# Antibody replacements against a bacterial acyl carrier protein

The target is a bacterial acyl carrier protein, a small protein that carries growing acyl chains between enzymes.

Target sequence: MSDIEARVRKIVAEKLNVDEEKVTNTSTFVDELGADSLDTVELVMALEDEFQCEIGDEAAEKMTSVQHAIDYIKSNAKC

The binder is an antibody Fv, with residues numbered sequentially along each chain.

Starting sequences: VH: QVQLVQSGAEVKKPGASVKVSCKASGYTFTDYNIHWVRQAPGQGLEWMGYINPRRGNAKYNEKFRGKATMTSDTSASTAYMELSSLRSDDTAVYYCARSSSFRRDLDYWGQGTTVTVSS VL: DIVMTQSPSTLSASVGDRVTITCKASQDIYKYLAWYQQKPGKAPKLLISDANKLHSGVPSRFSGSGSGTEFTLTISSLQPDDFATYFCQQLIKYPLTFGQGTKLEIK

Predicted starting complex, target first:
């Protein structure tokens, strides 16, 4: 597990109040981890702060799973 | 008991640099971000950016990128902001303030450092 | 950048009055708004987080409400100690912009 993957899973577990062991790369925030709309906003804010990233509205809207978040962070030059 | 104590007032000429310090006490320094906020005379508050002491990286308001440099010294529990190429419109009170790693609101503030730039 | 607009810019009121200050955001900021109080020559002080959560040690006469784009700070019974300038700040997107401030003058 890469450093980015581990940090993303930890944040997701903390913000969505789920056991870290239940968070996988394919986990979806709303359907599988039970996030509501405020949870997903808080998650994006936490990811921005952890990785010093800009996650605009369009990117945030498409960021529906742990893998989507990991991929965005790895590919974004400002992360 | 949380306290942020800033360095004293500075008078500078245009073109100079200034480095303002913000010494933290009463809490675990690396658990909180240190933000910098400026207030020009008679004006409102303007967010400049923050330093993350745990990681040593900063996030800037783009307006101040290249003007401000934010750093920290974990062993001294101190954050710094350096302003370069000072101009008269950099005259302001500069505050440091902290936010927790889980929040962005600024719960404790330093007393402010007045920087005056005049020819 | 998200623009925060406060109204009124200056407000005069008497001790005992109920005072309301409004803050409008240029886009949806959900609940992510803080209110600060600043007295002349002093640093700002956090009053309210998350639009309506009173910060520790802040008197209960202060309250906040709103979500989305419109928010209010209310002082239910104005006291002499409440003479100050009040700022809102949005916390959803960087840069974390402040409103221009509302100066509360007590008559």
């Amino acid at each position: 597990m890469s450093d980015i993957e581990a940090r993303v899973r930890k944040i997701v577990a903390e913000k969505l109040n789920v056991d870290e062991e239940k968070v996988t790369n394919t986990s979806t925030f709303v359907d599988e981890l039970g996030a509501d709309s405020l949870d997903t906003v808080e998650l994006v804010m936490a990811l921005e702060d952890e990785f010093q990233c800009e996650i605009g509205d369009e990117a945030a809207e498409k960021m529906t799973s742990v893998q989507h978040a990991i991929d965005y962070i790895k590919s974004n030059a400002k992360c | 008991q949380v306290q942020l104590v800033q360095s004293g007032a500075e008078v500078k000429k245009p073109g100079a640099s200034v480095k303002v310090s913000c010494k933290a006490s009463g809490y675990t320094f690396t658990d909180y971000n240190i933000h910098w906020v400026r207030q020009a005379p008679g004006q409102g508050l303007e967010w400049m950016g923050y330093i993350n002491p745990r990681r040593g990286n900063a996030k800037y308001n783009e307006k101040f990128r290249g003007k401000a440099t934010m750093t920290s010294d974990t062993s001294a529990s101190t954050a710094y902001m350096e302003l370069s190429s000072l101009r008269s419109d950099d005259t302001a009170v500069y505050y440091c303030a902290r936010s927790s790693s889980f929040r962005r609101d600024l719960d404790y503030w330093g007393q402010g450092t007045t920087v005056t730039v005049s020819s | 950048d998200i623009v925060m607009t406060q109204s009124p810019s200056t407000l005069s009121a008497s001790v005992g009055d109920r005072v309301t200050i409004t803050c409008k955001a240029s886009q949806d900021i959900y609940k992510y708004l803080a209110w600060y109080q600043q007295k002349p020559g002093k640093a700002p002080k956090l009053l309210i987080s998350d639009a309506n959560k009173l910060h520790s040690g802040v008197p209960s006469r202060f309250s906040g409400s709103g979500s989305g784009t419109e928010f209010t700070l209310t002082i239910s019974s104005l006291q002499p100690d409440d003479f100050a300038t009040y700022f809102c700040q949005q916390l959803i997107k960087y840069p974390l912009t402040f409103g221009q401030g509302t100066k509360l003058e007590i008559k």

The site on the target comprises Ser37, Leu38, Val41, Glu42, Met45, Glu48, Asp49 and Asp57 in helices, and Gln52, Cys53, Glu54 and Lys78 in loops. All structures and binding changes here are computed, and none is confirmed by measurement. Each design is made from the best one so far, called the incumbent.

## Heavy-chain Y50E/R55H

What's the verdict on heavy-chain Y50E/R55H? Unfavourable, with much weaker predicted binding, so the starting design remains the incumbent.

In its CDR-H2, Tyr50 lies against target Gln52 and hydrogen-bonds to it, while Arg55 forms a salt bridge with target Glu50 near target Arg7. Trading an aromatic ring for a carboxylate may suit this acidic target poorly, but the variant cannot be placed reliably and neither replacement is tested alone.

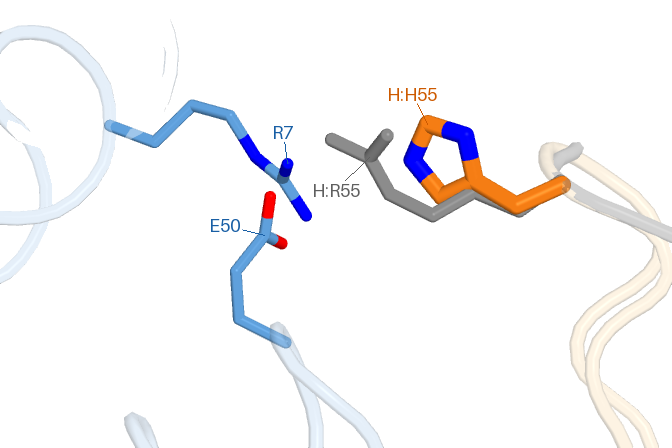
Heavy-chain R55H laid onto the incumbent's pose, with the old side chain gray, the new one orange, and target Arg7 and Glu50 blue. Here and below, any dashes link polar atoms that lie close in one sampled model; the description keeps to bonds found in a majority of the models.

## Heavy-chain R104M and light-chain K31H

Is complex formation favoured by heavy-chain R104M with light-chain K31H? It is predicted to be strongly disfavoured, and both are dropped.

Arg104 in CDR-H3 forms salt bridges with target Glu48 and Asp49, rests on Met45 and hydrogen-bonds to that residue's backbone. Methionine offers a long nonpolar chain but none of this polar chemistry. Light-chain Lys31 only grazes target Glu42, so losing the arginine is the likelier cause, although the new binding geometry is uncertain.

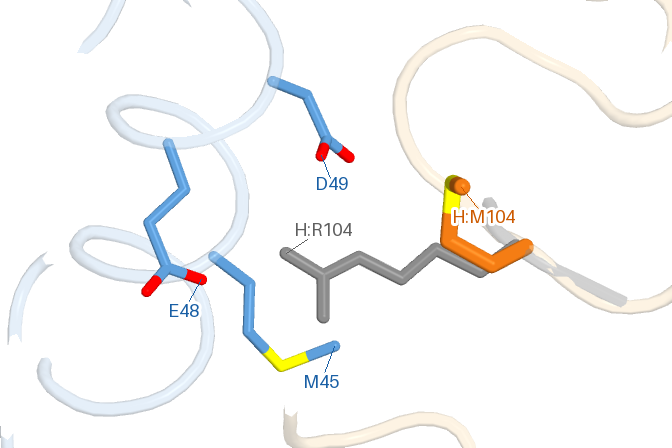
Heavy-chain R104M laid onto the incumbent's pose beside target Met45, Glu48 and Asp49.

## Heavy-chain P53L and light-chain Y30K/H55Q

How does heavy-chain P53L with light-chain Y30K/H55Q compare with the incumbent? It is expected to underperform and is set aside.

Tyr30 in CDR-L1 covers target Leu38 and Val41, whereas heavy-chain Pro53 and light-chain His55 make no consistent contact. Lysine may cover that hydrophobic patch poorly, and removing proline could reshape CDR-H2. No dependable model of the complex separates these possibilities.

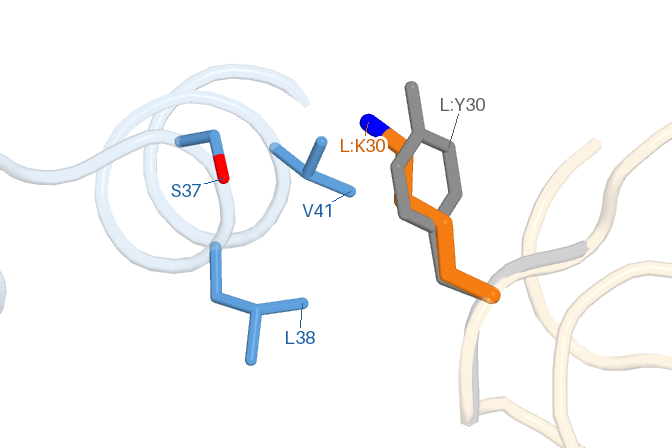
Light-chain Y30K overlaid on the incumbent's pose near target Ser37, Leu38 and Val41.

## Heavy-chain Y50T/K59T/R104H

What's the verdict on heavy-chain Y50T/K59T/R104H? Unfavourable: predicted binding falls sharply, and the incumbent stays.

The variant finds no clear placement. Threonine probably cannot reproduce the packing of heavy-chain Tyr50 on target Gln52. Histidine, shorter than arginine and mostly neutral, seems a poor partner for target Glu48 and Asp49. Heavy-chain Lys59 only brushes target Gln52, Cys53 and Glu54, so it has less to lose.

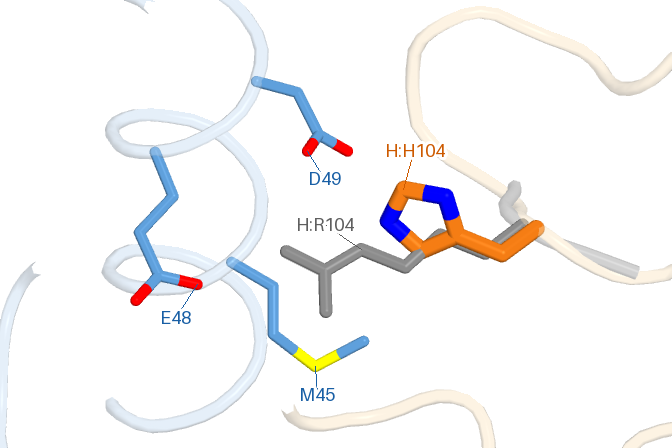
Heavy-chain R104H laid onto the incumbent's pose with target Met45, Glu48 and Asp49.

## Heavy-chain R55Y and light-chain Y30R/Y94R

Does heavy-chain R55Y with light-chain Y30R/Y94R favour the complex? The prediction strongly disfavours it, and nothing is kept.

Tyr94 in CDR-L3 touches and hydrogen-bonds to target Asp49. This design removes it, along with the light-chain ring over target Leu38 and Val41 and the heavy-chain partner of target Glu50. The new contacts are unresolved, but positive charge may be no substitute for aromatic packing, even on an acidic target.

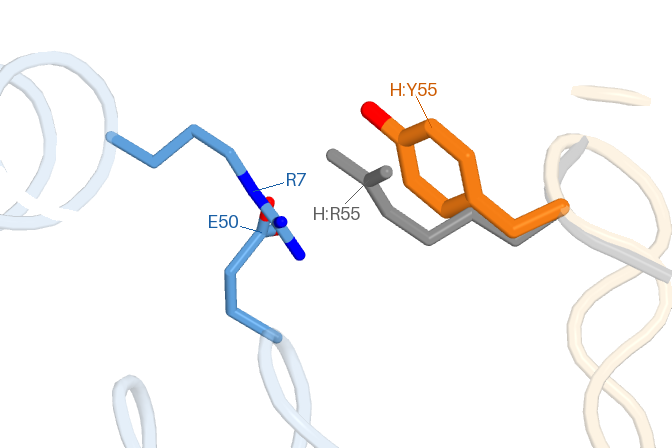
Heavy-chain R55Y overlaid on the incumbent's pose near target Arg7 and Glu50.

## Light-chain Y32R/K93T

How does light-chain Y32R/K93T fare against the incumbent? It is predicted to underperform by a wide margin and is discarded.

Tyr32 in CDR-L1 sits against target Leu38, Val41, Glu42 and Met45 and hydrogen-bonds to Glu42. Lys93 in CDR-L3 forms a salt bridge with target Asp57. Arginine probably fits the largely nonpolar patch badly, and threonine cannot keep the charge pair, though no trustworthy structure shows this.

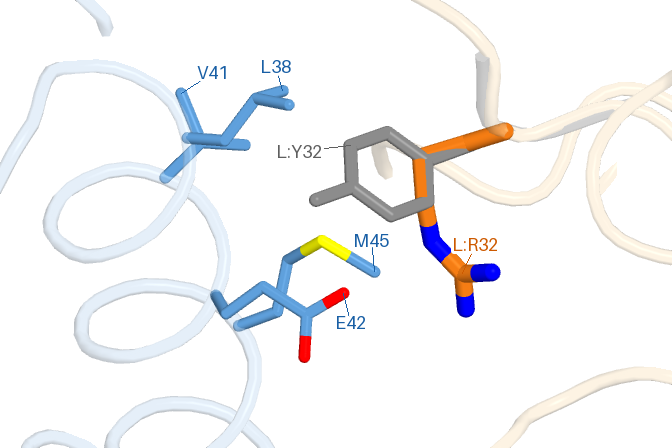
Light-chain Y32R laid onto the incumbent's pose with target Leu38, Val41, Glu42 and Met45.

## Heavy-chain K59L and light-chain Y94F

What's the verdict on heavy-chain K59L with light-chain Y94F? Favourable: predicted binding improves, and this becomes the incumbent.

Leu59 in CDR-H2 settles against target Gln52 and Cys53, which lysine only skimmed. Light-chain Phe94 gives up the hydrogen bond to target Asp49 and lies against Glu48 and Glu54. Closer packing may explain the gain, but neither replacement can take sole credit.

Elsewhere, heavy-chain Tyr50 gains a hydrogen bond to target Asp49, and heavy-chain Asn57 loses its bond to target Gln52. Heavy-chain Arg55 now touches target Arg7, and heavy-chain Arg65 nears the similarly charged target Lys78.

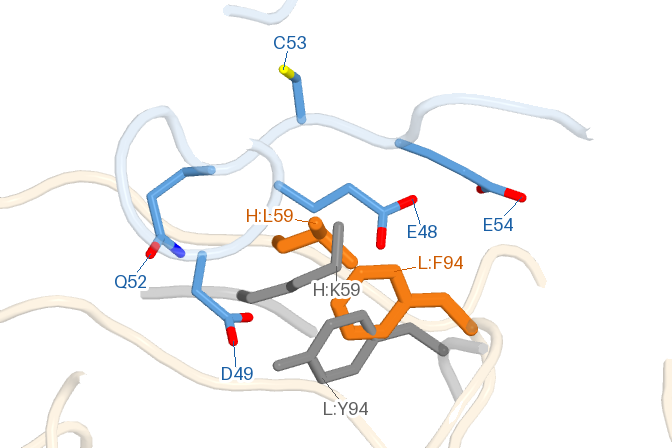
Light-chain Y94F and heavy-chain K59L with target Glu48, Asp49, Gln52, Cys53 and Glu54.

## Heavy-chain R55E/A58S

Is complex formation favoured by heavy-chain R55E/A58S? It is computed to be strongly disfavoured, so the incumbent stands.

The antibody docks differently. Heavy-chain position 55 leaves target Arg7 and Glu50 for Ser37, where the glutamate packs and hydrogen-bonds to side chain and backbone. Heavy-chain Ser58 loses alanine's faint contact with target Gln52. Repulsion from target Glu50 could contribute to the shift.

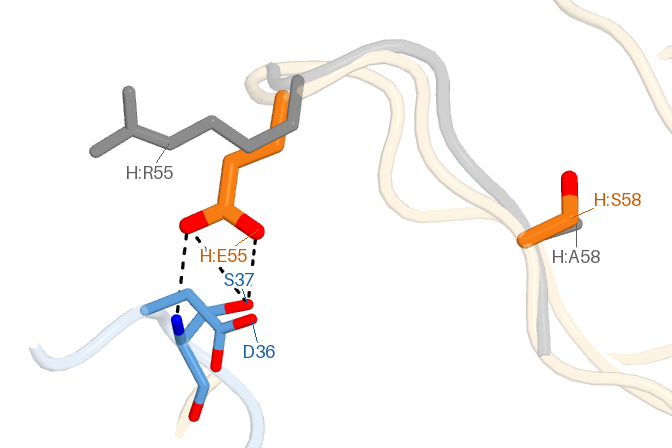
Heavy-chain R55E/A58S near target Asp36 and Ser37, with the old binder laid onto the new pose.

## Heavy-chain L59K/S101L and light-chain F94R

How does heavy-chain L59K/S101L with light-chain F94R compare? It is expected to fall far short of the incumbent and is not kept.

The design removes the leucine against target Gln52 and Cys53 and the ring against target Glu48 and Glu54. It also enlarges CDR-H3 Ser101, which just reaches target Asp49. Lost packing or crowding could be responsible, but the variant's position is uncertain.

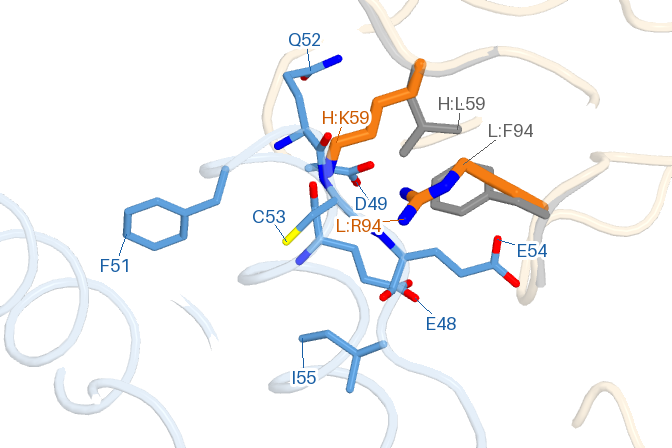
Light-chain F94R and heavy-chain L59K overlaid on the incumbent's pose, with target residues including Glu48, Gln52, Cys53 and Glu54.

## Heavy-chain R104Y and light-chain Y30F/F94E

What's the verdict on heavy-chain R104Y with light-chain Y30F/F94E? Unfavourable, with far weaker modelled binding, so the incumbent holds.

No convincing complex emerges. Tyrosine cannot supply the salt bridges of heavy-chain Arg104, and light-chain Glu94 would put negative charge beside target Glu48 and Glu54. Both seem more disruptive than removing the hydroxyl from light-chain Tyr30, which rests on target Val41.

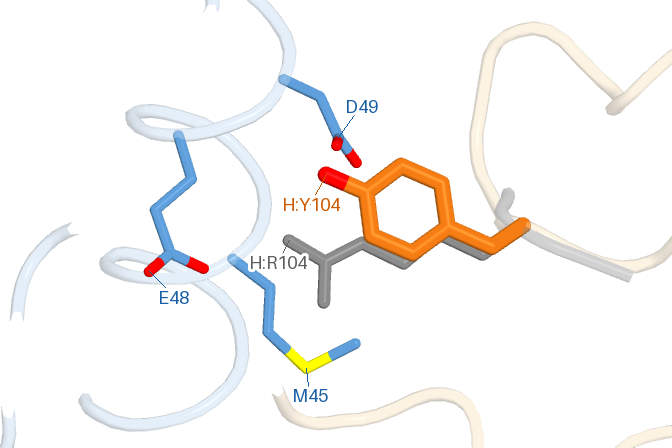
Heavy-chain R104Y laid onto the incumbent's pose beside target Met45, Glu48 and Asp49.

## Heavy-chain N52H and light-chain Y30W

Does heavy-chain N52H with light-chain Y30W favour the complex? Formation is predicted to be heavily disfavoured, and both are dropped.

Asn52 in CDR-H2 lies against target Gln52, and light-chain Tyr30 against target Val41. Both replacements add bulk and might crowd these contacts, but without a reliable placement the cause stays open.

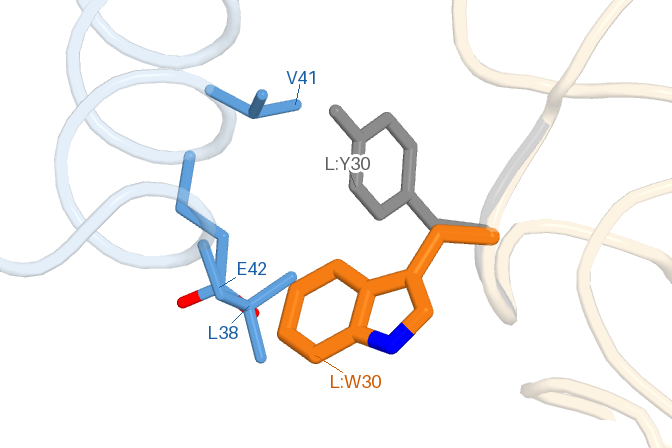
Light-chain Y30W overlaid on the incumbent's pose near target Leu38, Val41 and Glu42.

## Heavy-chain R55T and light-chain K31Y/F94Y

How does heavy-chain R55T with light-chain K31Y/F94Y measure up? It is predicted to outperform the incumbent, and all three carry forward.

Heavy-chain Thr55 hydrogen-bonds to target Gln52, giving up both arginine's salt bridge with target Glu50 and its closeness to the positive target Arg7. Light-chain Tyr31 replaces a salt bridge to target Glu42 with a hydrogen bond. Light-chain Tyr94 regains its bond to target Asp49 while staying against Glu48 and Glu54.

Meanwhile, heavy-chain Tyr50 loses its bond to target Asp49, and light-chain Tyr32 leaves target Leu38. The new hydrogen bonds and reduced repulsion may together outweigh the losses.

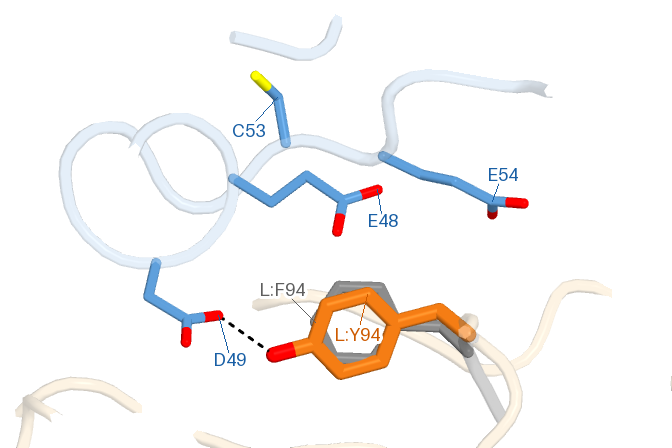
Light-chain F94Y with target Glu48, Asp49, Cys53 and Glu54.

## Heavy-chain N57Y/A58Q and light-chain Y32H

What's the verdict on heavy-chain N57Y/A58Q with light-chain Y32H? Unfavourable, with weaker predicted binding, so the incumbent remains.

Heavy-chain Tyr57 stays against target Gln52 and adds a hydrogen bond to its backbone, while heavy-chain Gln58 makes no lasting contact. Light-chain His32 keeps tyrosine's contacts with target Glu42 and Met45. However, heavy-chain Tyr50, Asn52 and Leu59 all lose their packing on target Gln52. The larger residue at 57 may displace these neighbours, outweighing gains such as a hydrogen bond from light-chain Tyr30 to target Ser37.

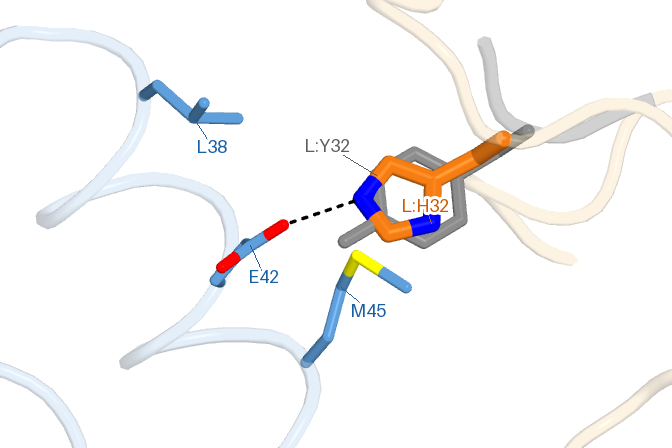
Light-chain Y32H with target Leu38, Glu42 and Met45.

## Heavy-chain S101T/F102Y and light-chain Y32F

Is complex formation favoured by heavy-chain S101T/F102Y with light-chain Y32F? It is favoured in the prediction, making this the incumbent.

Light-chain Phe32 loses the hydrogen bond to target Glu42 but stays against Glu42 and Met45 and reaches Leu38, as light-chain Tyr31 now does too. In CDR-H3, position 101 still only grazes target Asp49, and position 102 still lacks a stable contact. Better hydrophobic coverage is a plausible cause, though indirect heavy-chain effects cannot be excluded.

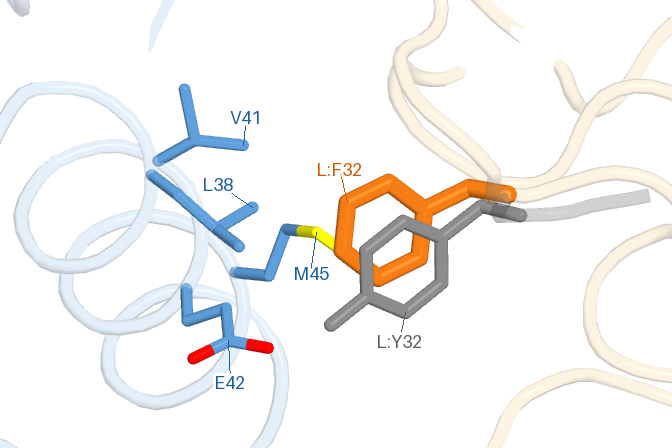
Light-chain Y32F with target Leu38, Val41, Glu42 and Met45.

## Heavy-chain T55Y/L59K and light-chain Y30S

How does heavy-chain T55Y/L59K with light-chain Y30S compare? It is expected to underperform the incumbent greatly and is set aside.

The design removes the threonine bonded to target Gln52, the leucine against Gln52 and Cys53, and the ring over Leu38 and Val41. Its own contacts cannot be determined, but it probably sacrifices packing in both chains.

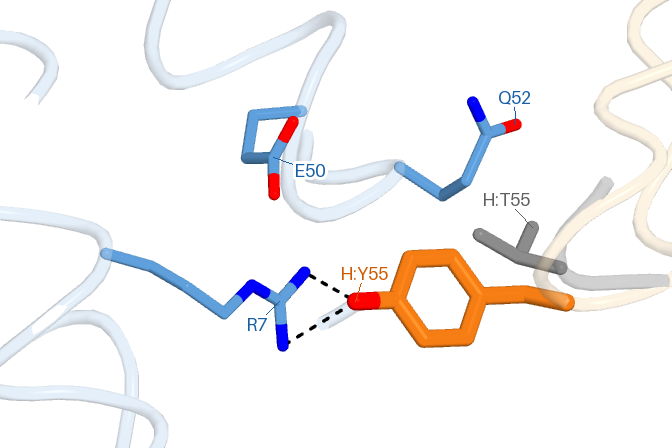
Heavy-chain T55Y with target Arg7, Glu50 and Gln52.

## What this target wants from a binder

The best design carries heavy-chain R55T/K59L/S101T/F102Y and light-chain K31Y/Y32F. It is predicted to bind far better than the start, with a confidently modelled interface.

Final sequences: VH: QVQLVQSGAEVKKPGASVKVSCKASGYTFTDYNIHWVRQAPGQGLEWMGYINPRTGNALYNEKFRGKATMTSDTSASTAYMELSSLRSDDTAVYYCARSSTYRRDLDYWGQGTTVTVSS VL: DIVMTQSPSTLSASVGDRVTITCKASQDIYYFLAWYQQKPGKAPKLLISDANKLHSGVPSRFSGSGSGTEFTLTISSLQPDDFATYFCQQLIKYPLTFGQGTKLEIK

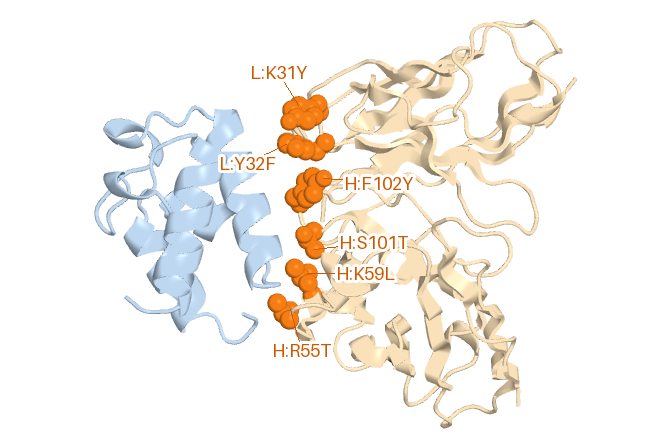
The final complex, with the target pale blue, the binder pale orange and side chains that differ from the start as orange spheres.

Every design combines replacements, so preferences at single positions are inferences. At target Met45, Glu48 and Asp49, the predictions favour heavy-chain Arg104, which combines reach, positive charge and hydrogen bonding. Designs with methionine, histidine or tyrosine there all fare far worse. Light-chain Lys93 and heavy-chain Glu62 add salt bridges to target Asp57 and Lys78, respectively.

Over target Leu38, Val41, Glu42 and Met45, they favour the aromatic run of light-chain Tyr30, Tyr31 and Phe32. Beside target Glu48 and Glu54, they favour tyrosine or phenylalanine at light-chain 94. Around target Gln52, they favour heavy-chain Tyr50, the compact polar Asn52, Thr55 and Asn57, and the nonpolar Leu59.

The predictions argue against charged residues at light-chain 30, 32 and 94, against replacing light-chain Tyr30 even with another ring, and against rings at heavy-chain 52, 55 and 57 or glutamate at heavy-chain 50 and 55.